The target was an Asp23/Gls24 family envelope stress response protein from Streptosporangiales.

Target sequence: MSELAHEIAEVVRRCPDVADLSGGPFGTVATYLPGERVSGVALREDEVEVSVVVQPGRPLPEIADEVRAAVAPLVGDRPVNVHIGGIR

Starting nanobody, numbered sequentially along the chain: EVQLAESGGGLVEPGGSLRLSCAASGRTSIISIMGWGRQAPGKQRELVATITKTGTAYYVDSVKGRFTISRDNAKNTVYLQMNSLKPEDTAVYYCNAHTTIGTILYIISWGQGTQVTVSS

Folding the sequences together gives this model.
């Protein structure tokens, strides 16, 4: 079921320092569903990738850790890789 | 290298409580996230809860309101307070630590596990 990509996107958007999800500099971070594209979330067999644009203020590694920690319970033992593609 | 040692598992009746502890040793300065996973017989391992260095906690839906994760950074120790335990919580509980370098490289280290059994 494709609801996992939506759950991940929802959790990521709730992180206080995340301004938006983004497909990355090449638009390649996404999950493709019937009639729909979930930008900024890529679900792979061996990892989950999340790409975000963030608010300024906090150190980027702390923001990435918050996003990783929020997504981890949803994806089991797959690592969660967070890319910060910009600051708004 | 990060080494993780779990304790606090045991046998408890439904509705009971247990508190799990996990102490990290070794290269603890690079640990960013600590957490707990569990694996029930015949099921895949699932992450249960995580906590950041700043104390922000996240939970899987099935344990929200019943489990509380907390962290003592000075002792490099994470705790899982488990209340209102149900037979479905029966599993081996594994501690984990996430070590990150920059924003993209990270490694998950796992402990050996501690058994939690909830039976009537």
């Amino acid at each position: 079921m494709s609801e996992l990509a939506h759950e991940i996107a929802e959790v990521v958007r709730r992180c206080p320092d995340v301004a938006d999800l983004s497909g990355g500099p090449f638009g390649t971070v996404a999950t493709y569903l019937p009639g729909e594209r979930v930008s900024g979330v890529a679900l792979r067999e061996d990892e989950v990738e999340v790409s975000v644009v963030v608010q300024p203020g906090r150190p980027l590694p702390e923001i990435a850790d918050e996003v990783r920690a929020a997504v981890a319970p949803l994806v089991g033992d797959r690592p969660v890789n967070v890319h910060i593609g910009g600051i708004r | 290298e990060v080494q993780l040692a779990e304790s606090g598992g045991g046998l408890v009746e439904p509705g009971g409580s247990l508190r799990l502890s996990c102490a990290a040793s070794g290269r603890t300065s690079i640990i960013s996230i600590m957490g707990w996973g569990r694996q029930a017989p015949g099921k895949q391992r699932e992450l249960v809860a995580t906590i950041t260095k700043t104390g922000t906690a996240y939970y899987v839906d099935s344990v929200k309101g019943r489990f509380t994760i907390s962290r003592d950074n000075a002792k490099n120790t994470v705790y899982l307070q488990m209340n209102s335990l149900k037979p479905e919580d029966t599993a081996v509980y594994y501690c984990n630590a996430h070590t990150t370098i920059g924003t993209i490289l990270y490694i998950i280290s796992w402990g050996q596990g501690t058994q939690v059994t909830v039976s009537s």

All structures and effects described here were predicted by computation and judged at the binding interface, not measured.

The first mutant carried T100V in the nanobody's CDR3, where Thr100 only grazed the target's Asp65 and Arg68. The mutation was expected to hurt, and the complex could not be modelled reliably. Valine is about the size of threonine but lacks the hydroxyl, which may matter beside two charged side chains.

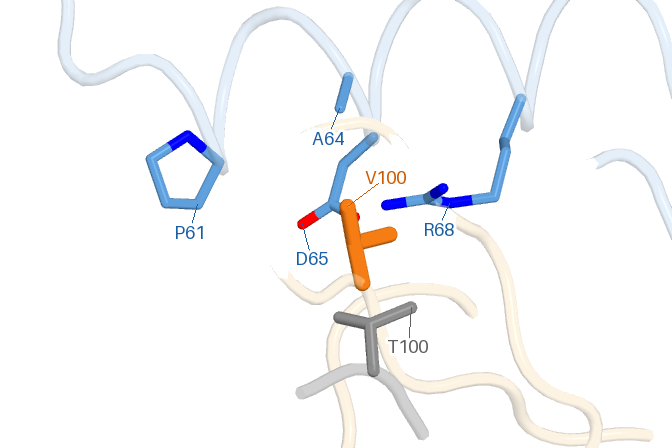
T100V overlaid on the earlier pose near Asp65 and Arg68, with the old side chain gray, the new one orange and target residues blue. The close-ups each come from a single predicted structure, whose polar contacts are dashed; the description keeps to bonds found in a majority of the models.

I33Y changed a CDR1 isoleucine that lay against Asp65, Arg68 and Ala69 on a target helix. Predicted affinity decreased. No dependable binding mode emerged, perhaps because a tyrosine ring was too large for a spot so close to the helix.

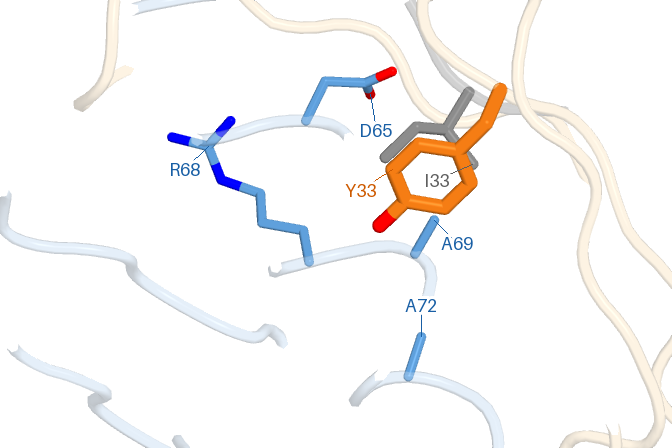
I33Y with the target's Asp65, Arg68, Ala69 and Ala72.

In CDR2, T50D replaced a threonine that hydrogen-bonded to the backbone of the target's Ala69 and rested on Ala69 and Pro73. This was predicted to diminish binding, and the nanobody's placement became uncertain. Aspartate would probably bury a charge against a nonpolar surface, and it cannot donate a hydrogen bond as threonine can.

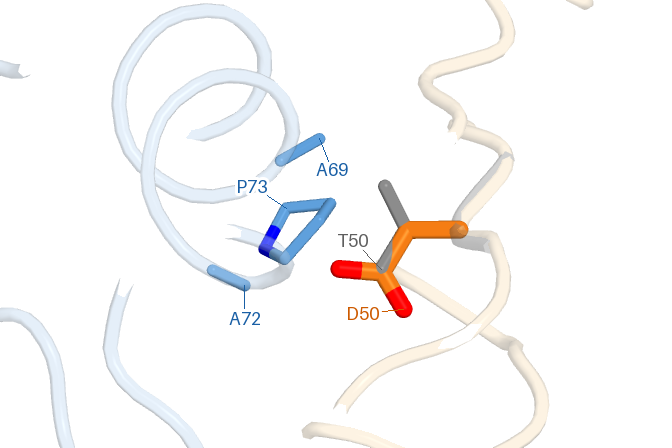
T50D overlaid on the earlier pose beside the target's Ala69, Ala72 and Pro73.

I104T altered a CDR3 residue that just brushed Asn81 on a target strand. Predicted affinity increased greatly, making this the best design so far. Thr104 itself made only a glancing contact with Arg68, but the pose shifted: the nanobody's Leu105 settled against Arg68 as Tyr106 left it, Val60 reached the target's Pro73, and Leu47 left Gly76. The smaller, more polar side chain probably helped indirectly, by letting the loop reseat along the strand.

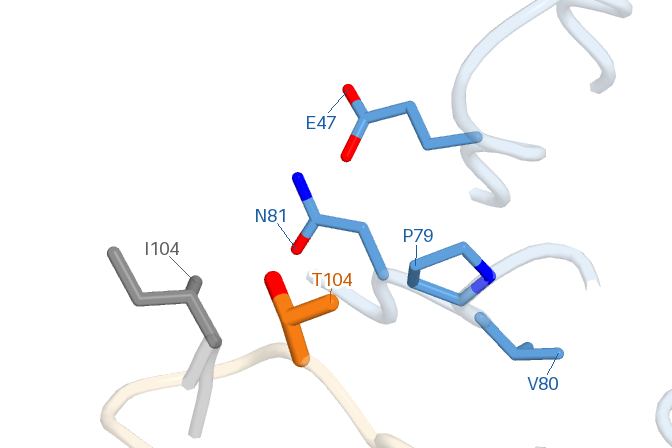
I104T near the target's Pro79, Val80 and Asn81, with the old binder overlaid on the new pose.

With Thr104 in place, Y106K replaced a CDR3 tyrosine that no longer had any consistent contact with the target. It was predicted to boost binding and was carried forward. Lys106 lay against the target's Pro79, and the nanobody's Thr54 gained contact with Glu62, while its Arg45 lost a salt bridge to Asp77 and Val60 left Pro73. A flexible lysine may have suited this edge because its aliphatic stem can cover a proline while its charge stays in water.

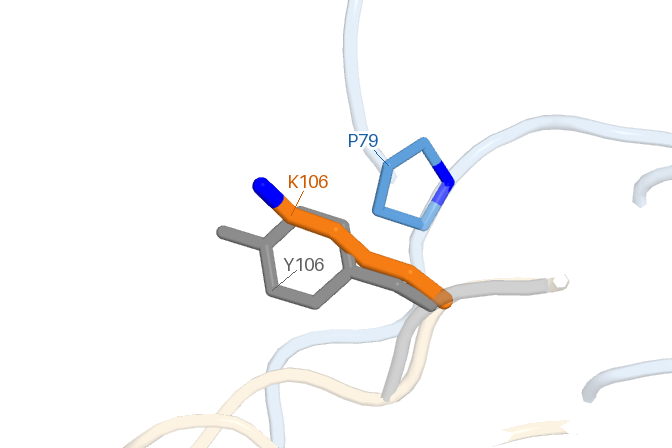
Y106K beside the target's Pro79.

Next door, L105I changed a leucine that leaned on the target's Arg68 and formed a main-chain hydrogen bond with Val80. The mutation was expected to hurt badly. Ile105 kept both interactions, so the contacts did not explain the loss, though branching closer to the backbone may have fitted less well.

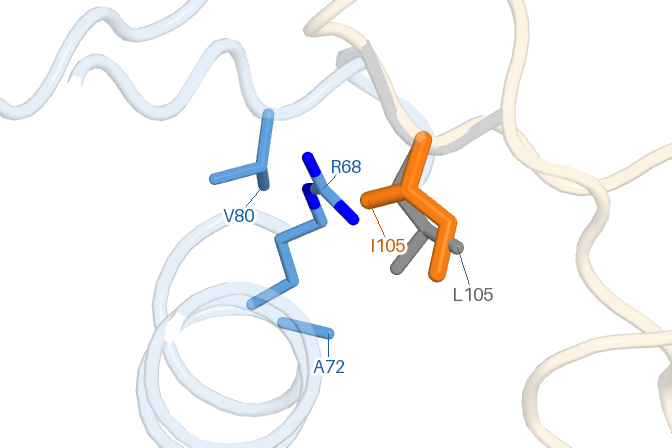
L105I with the target's Arg68, Ala72 and Val80.

G102Y put a ring on a CDR3 glycine that had only faint contact with the target's Arg68. Predicted affinity fell sharply. Tyr102 found no steady partner, and the pose moved, restoring the nanobody's Arg45 and Val60 contacts but separating Thr54 from the target's Glu62. The loop may have needed glycine's small size or backbone freedom.

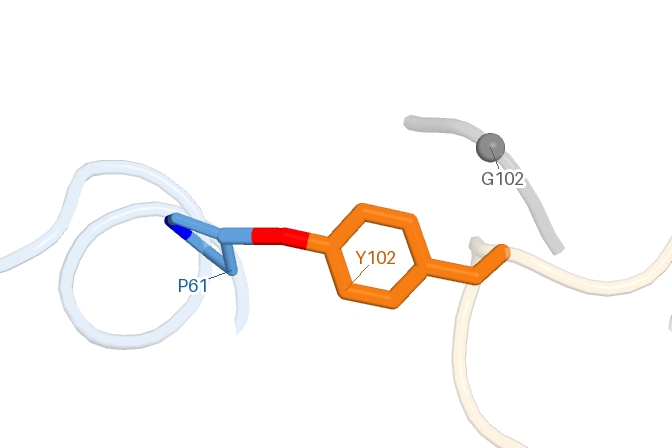
G102Y near the target's Pro61, with the old binder overlaid on the new pose.

Back in CDR2, T56H replaced a threonine that touched and hydrogen-bonded to the target's Glu66. Predicted binding was essentially unchanged, and Thr56 stayed. Histidine made the same interactions, suggesting that either hydrogen-bond donor could serve here.

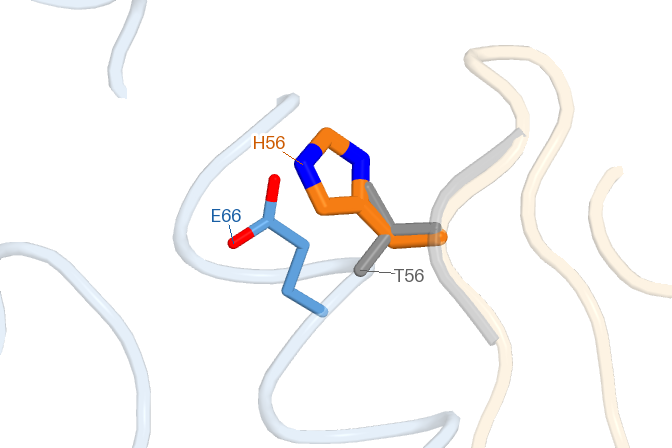
T56H beside the target's Glu66.

Y58D removed a CDR2 ring that covered the target's Glu66, Ala69 and Ala70. It was predicted to diminish binding severely, and no trustworthy complex was obtained. Aspartate probably left the two alanines uncovered while bringing a negative charge close to Glu66.

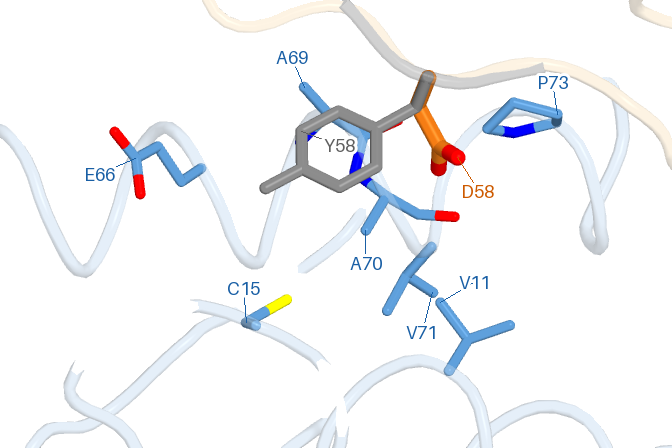
Y58D overlaid on the earlier pose near the target's Cys15, Glu66, Ala69 and Ala70.

T103Q changed a well-connected CDR3 residue. The backbone of Thr103 hydrogen-bonded to the target's Arg68 and to the main chain of Val82, and the residue also bonded to Asn81 and touched His83. Predicted affinity held about level, so threonine was retained. Gln103 kept both backbone bonds and traded the bond to Asn81 for one to His83, apparently an even exchange.

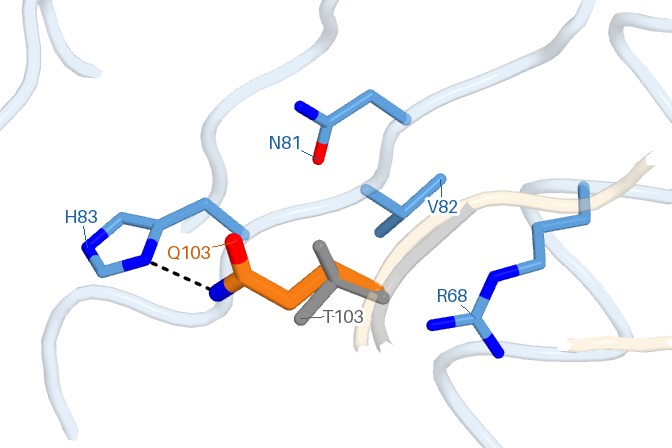
T103Q with the target's Arg68, Asn81, Val82 and His83.

The T52E mutant altered a CDR2 threonine nestled against the target's Glu66. This was expected to hurt a great deal, and the nanobody could not be placed with confidence. The likely cause was repulsion, since Glu62, Asp65 and Glu66 make this stretch of the target helix strongly acidic.

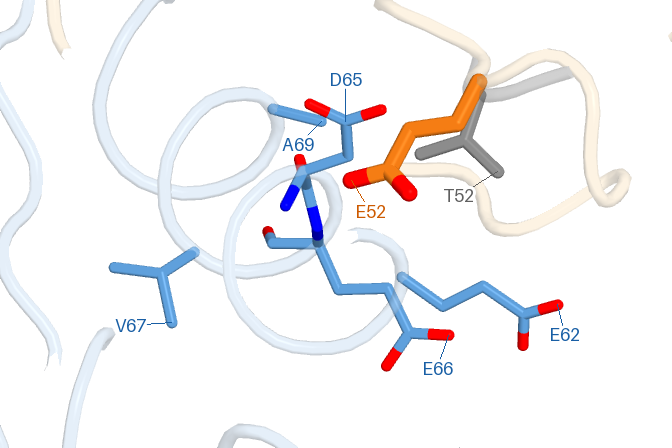
T52E overlaid on the earlier pose near the target's Glu62, Asp65 and Glu66.

T100P returned to Thr100, which by now rested against the target's Arg68. Predicted affinity decreased steeply. Pro100 had no lasting contact, and the nanobody's Thr54, Thr56 and Thr103 stopped packing against Glu62, Glu66 and His83, respectively, although Ile33 reached Asp65 and Arg45 paired with Asp77. Like valine, proline lacks the hydroxyl, and its rigid backbone may also have distorted CDR3.

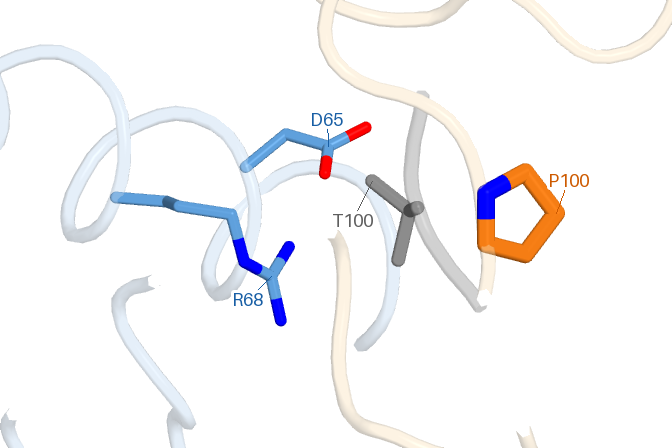
T100P with the target's Asp65 and Arg68.

T54S trimmed a methyl group from the CDR2 threonine that sat against the target's Glu62. The change was predicted to diminish binding. Ser54 only skimmed Glu62 and Glu66, so the methyl had probably supplied useful contact or helped orient the hydroxyl.

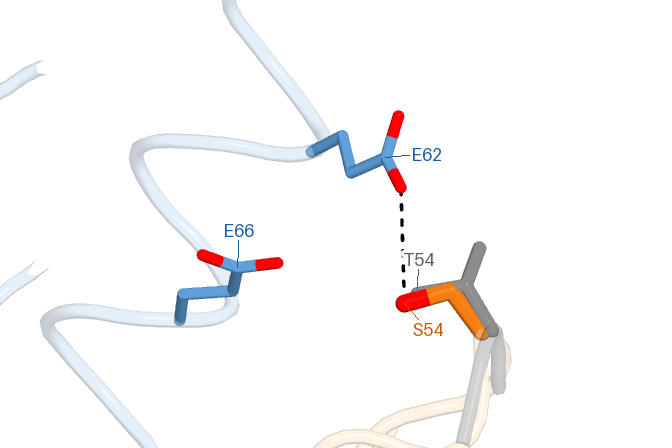
T54S with the target's Glu62 and Glu66.

Y58F took the hydroxyl off the tyrosine lying across the target's Glu66, Ala69 and Ala70. It was expected to help, and this mutant became the best design so far. Phe58 kept those contacts and added the target's Cys15, while the nanobody's Thr54 gained a hydrogen bond to Glu62. Tyr58 had bonded to Glu66 in the starting design but no longer did, so a plain ring probably suited this largely nonpolar patch better.

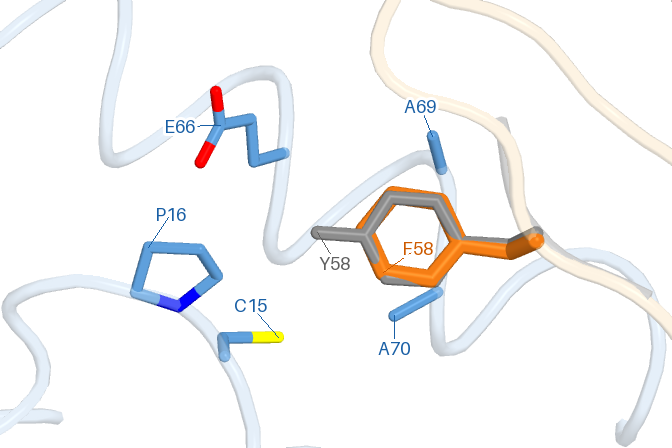
Y58F with the target's Cys15, Glu66, Ala69 and Ala70.

T100E placed an acid where the nanobody's Thr100 met the target's Arg68. Predicted affinity dropped a long way. Glu100 formed a salt bridge with Arg68 but also came close to the target's Asp65. The nanobody's Arg45 regained Asp77, while Thr54 lost its bond to Glu62 and Phe58 left Cys15. Repulsion and the disturbed CDR2 contacts seem to have outweighed the new ion pairs. Together with the valine and proline mutants, this pointed to a small, neutral, polar residue at position 100.

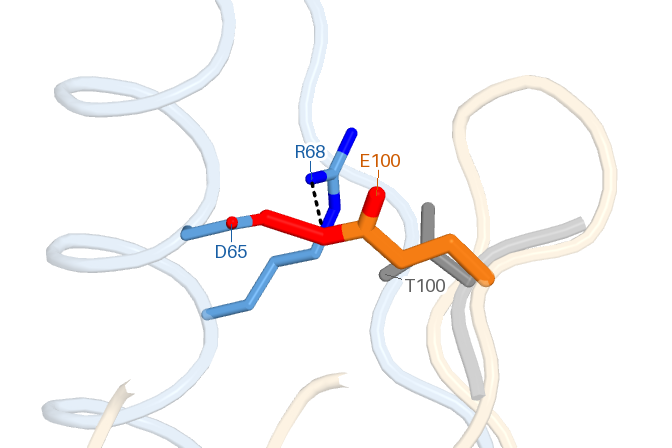
T100E with the target's Asp65 and Arg68.

F58K exchanged the ring contacting the target's Cys15, Glu66, Ala69 and Ala70 for a lysine. This was predicted to diminish binding greatly, and the model gave no reliable pose. Although lysine could in principle pair with Glu66, both charges tried here fared poorly, suggesting that the flat hydrophobic surface was what counted.

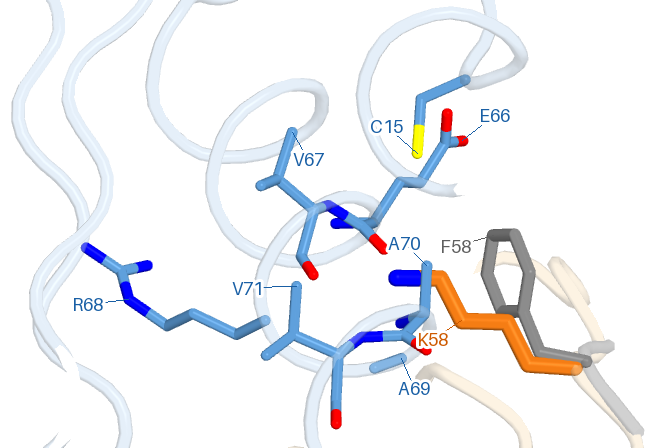
F58K overlaid on the earlier pose near the target's Cys15, Glu66, Ala69 and Ala70.

I33P changed the CDR1 isoleucine, which now sat against the target's Arg68 and Ala69. It was expected to hurt substantially. Pro33 touched Asp65 instead, and the nanobody's Ser32 hydrogen-bonded to that residue, but Thr54 lost its bond to Glu62, Phe58 left Cys15 and Thr100 left Arg68. With tyrosine apparently too bulky and proline too short or rigid, isoleucine seemed well matched to the space.

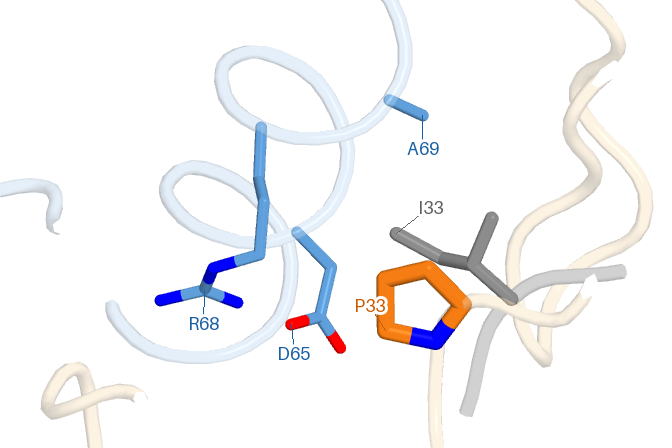
I33P with the target's Asp65, Arg68 and Ala69.

The best design overall combined I104T, Y106K and Y58F. Its predicted affinity was far higher than that of the starting nanobody, and its interface was modelled with confidence.

Final sequence: EVQLAESGGGLVEPGGSLRLSCAASGRTSIISIMGWGRQAPGKQRELVATITKTGTAFYVDSVKGRFTISRDNAKNTVYLQMNSLKPEDTAVYYCNAHTTIGTTLKIISWGQGTQVTVSS

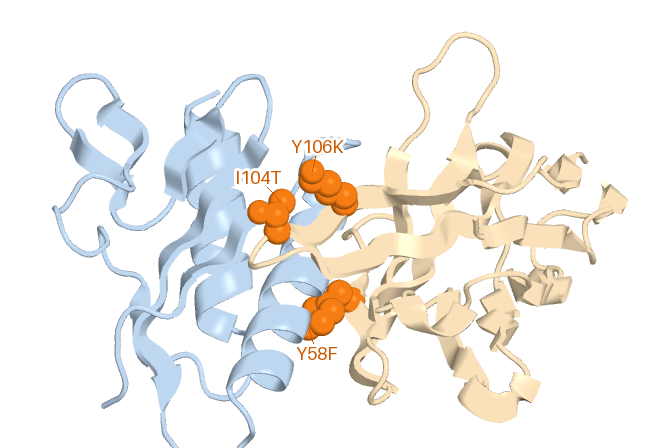
The final complex, with the target pale blue, the nanobody pale orange and the side chains changed by I104T, Y106K and Y58F as orange spheres.

The predictions favored a binder that covered the target helix from Glu62 to Pro73 and ran CDR3 along the neighboring strand. On the helix's nonpolar patch, around Ala69, Ala70, Pro73 and nearby Cys15, they favored phenylalanine at binder position 58, isoleucine at 33 and a neutral threonine at 50, with framework Leu47 covering Ala72 and Pro73. Facing the helix's charged residues, they favored threonines at 52, 54, 56 and 100, with histidine an equal alternative at 56.

Along the strand, the modelled interface relied on backbone hydrogen bonds from binder positions 103 and 105 to the target's Val82 and Val80. The preferred loop had glycine at 102, threonine or glutamine at 103, threonine at 104, leucine at 105 and lysine at 106 against the target's Pro79. The predictions argued against acids near the target's Glu62, Asp65 and Glu66, charges on its alanine patch, and prolines or added bulk at the tight positions, proline at 33 and 100 and tyrosine at 33 and 102. A salt bridge alone was a poor guide, since the one between the binder's Arg45 and the target's Asp77 reappeared in several mutants predicted to bind much more weakly.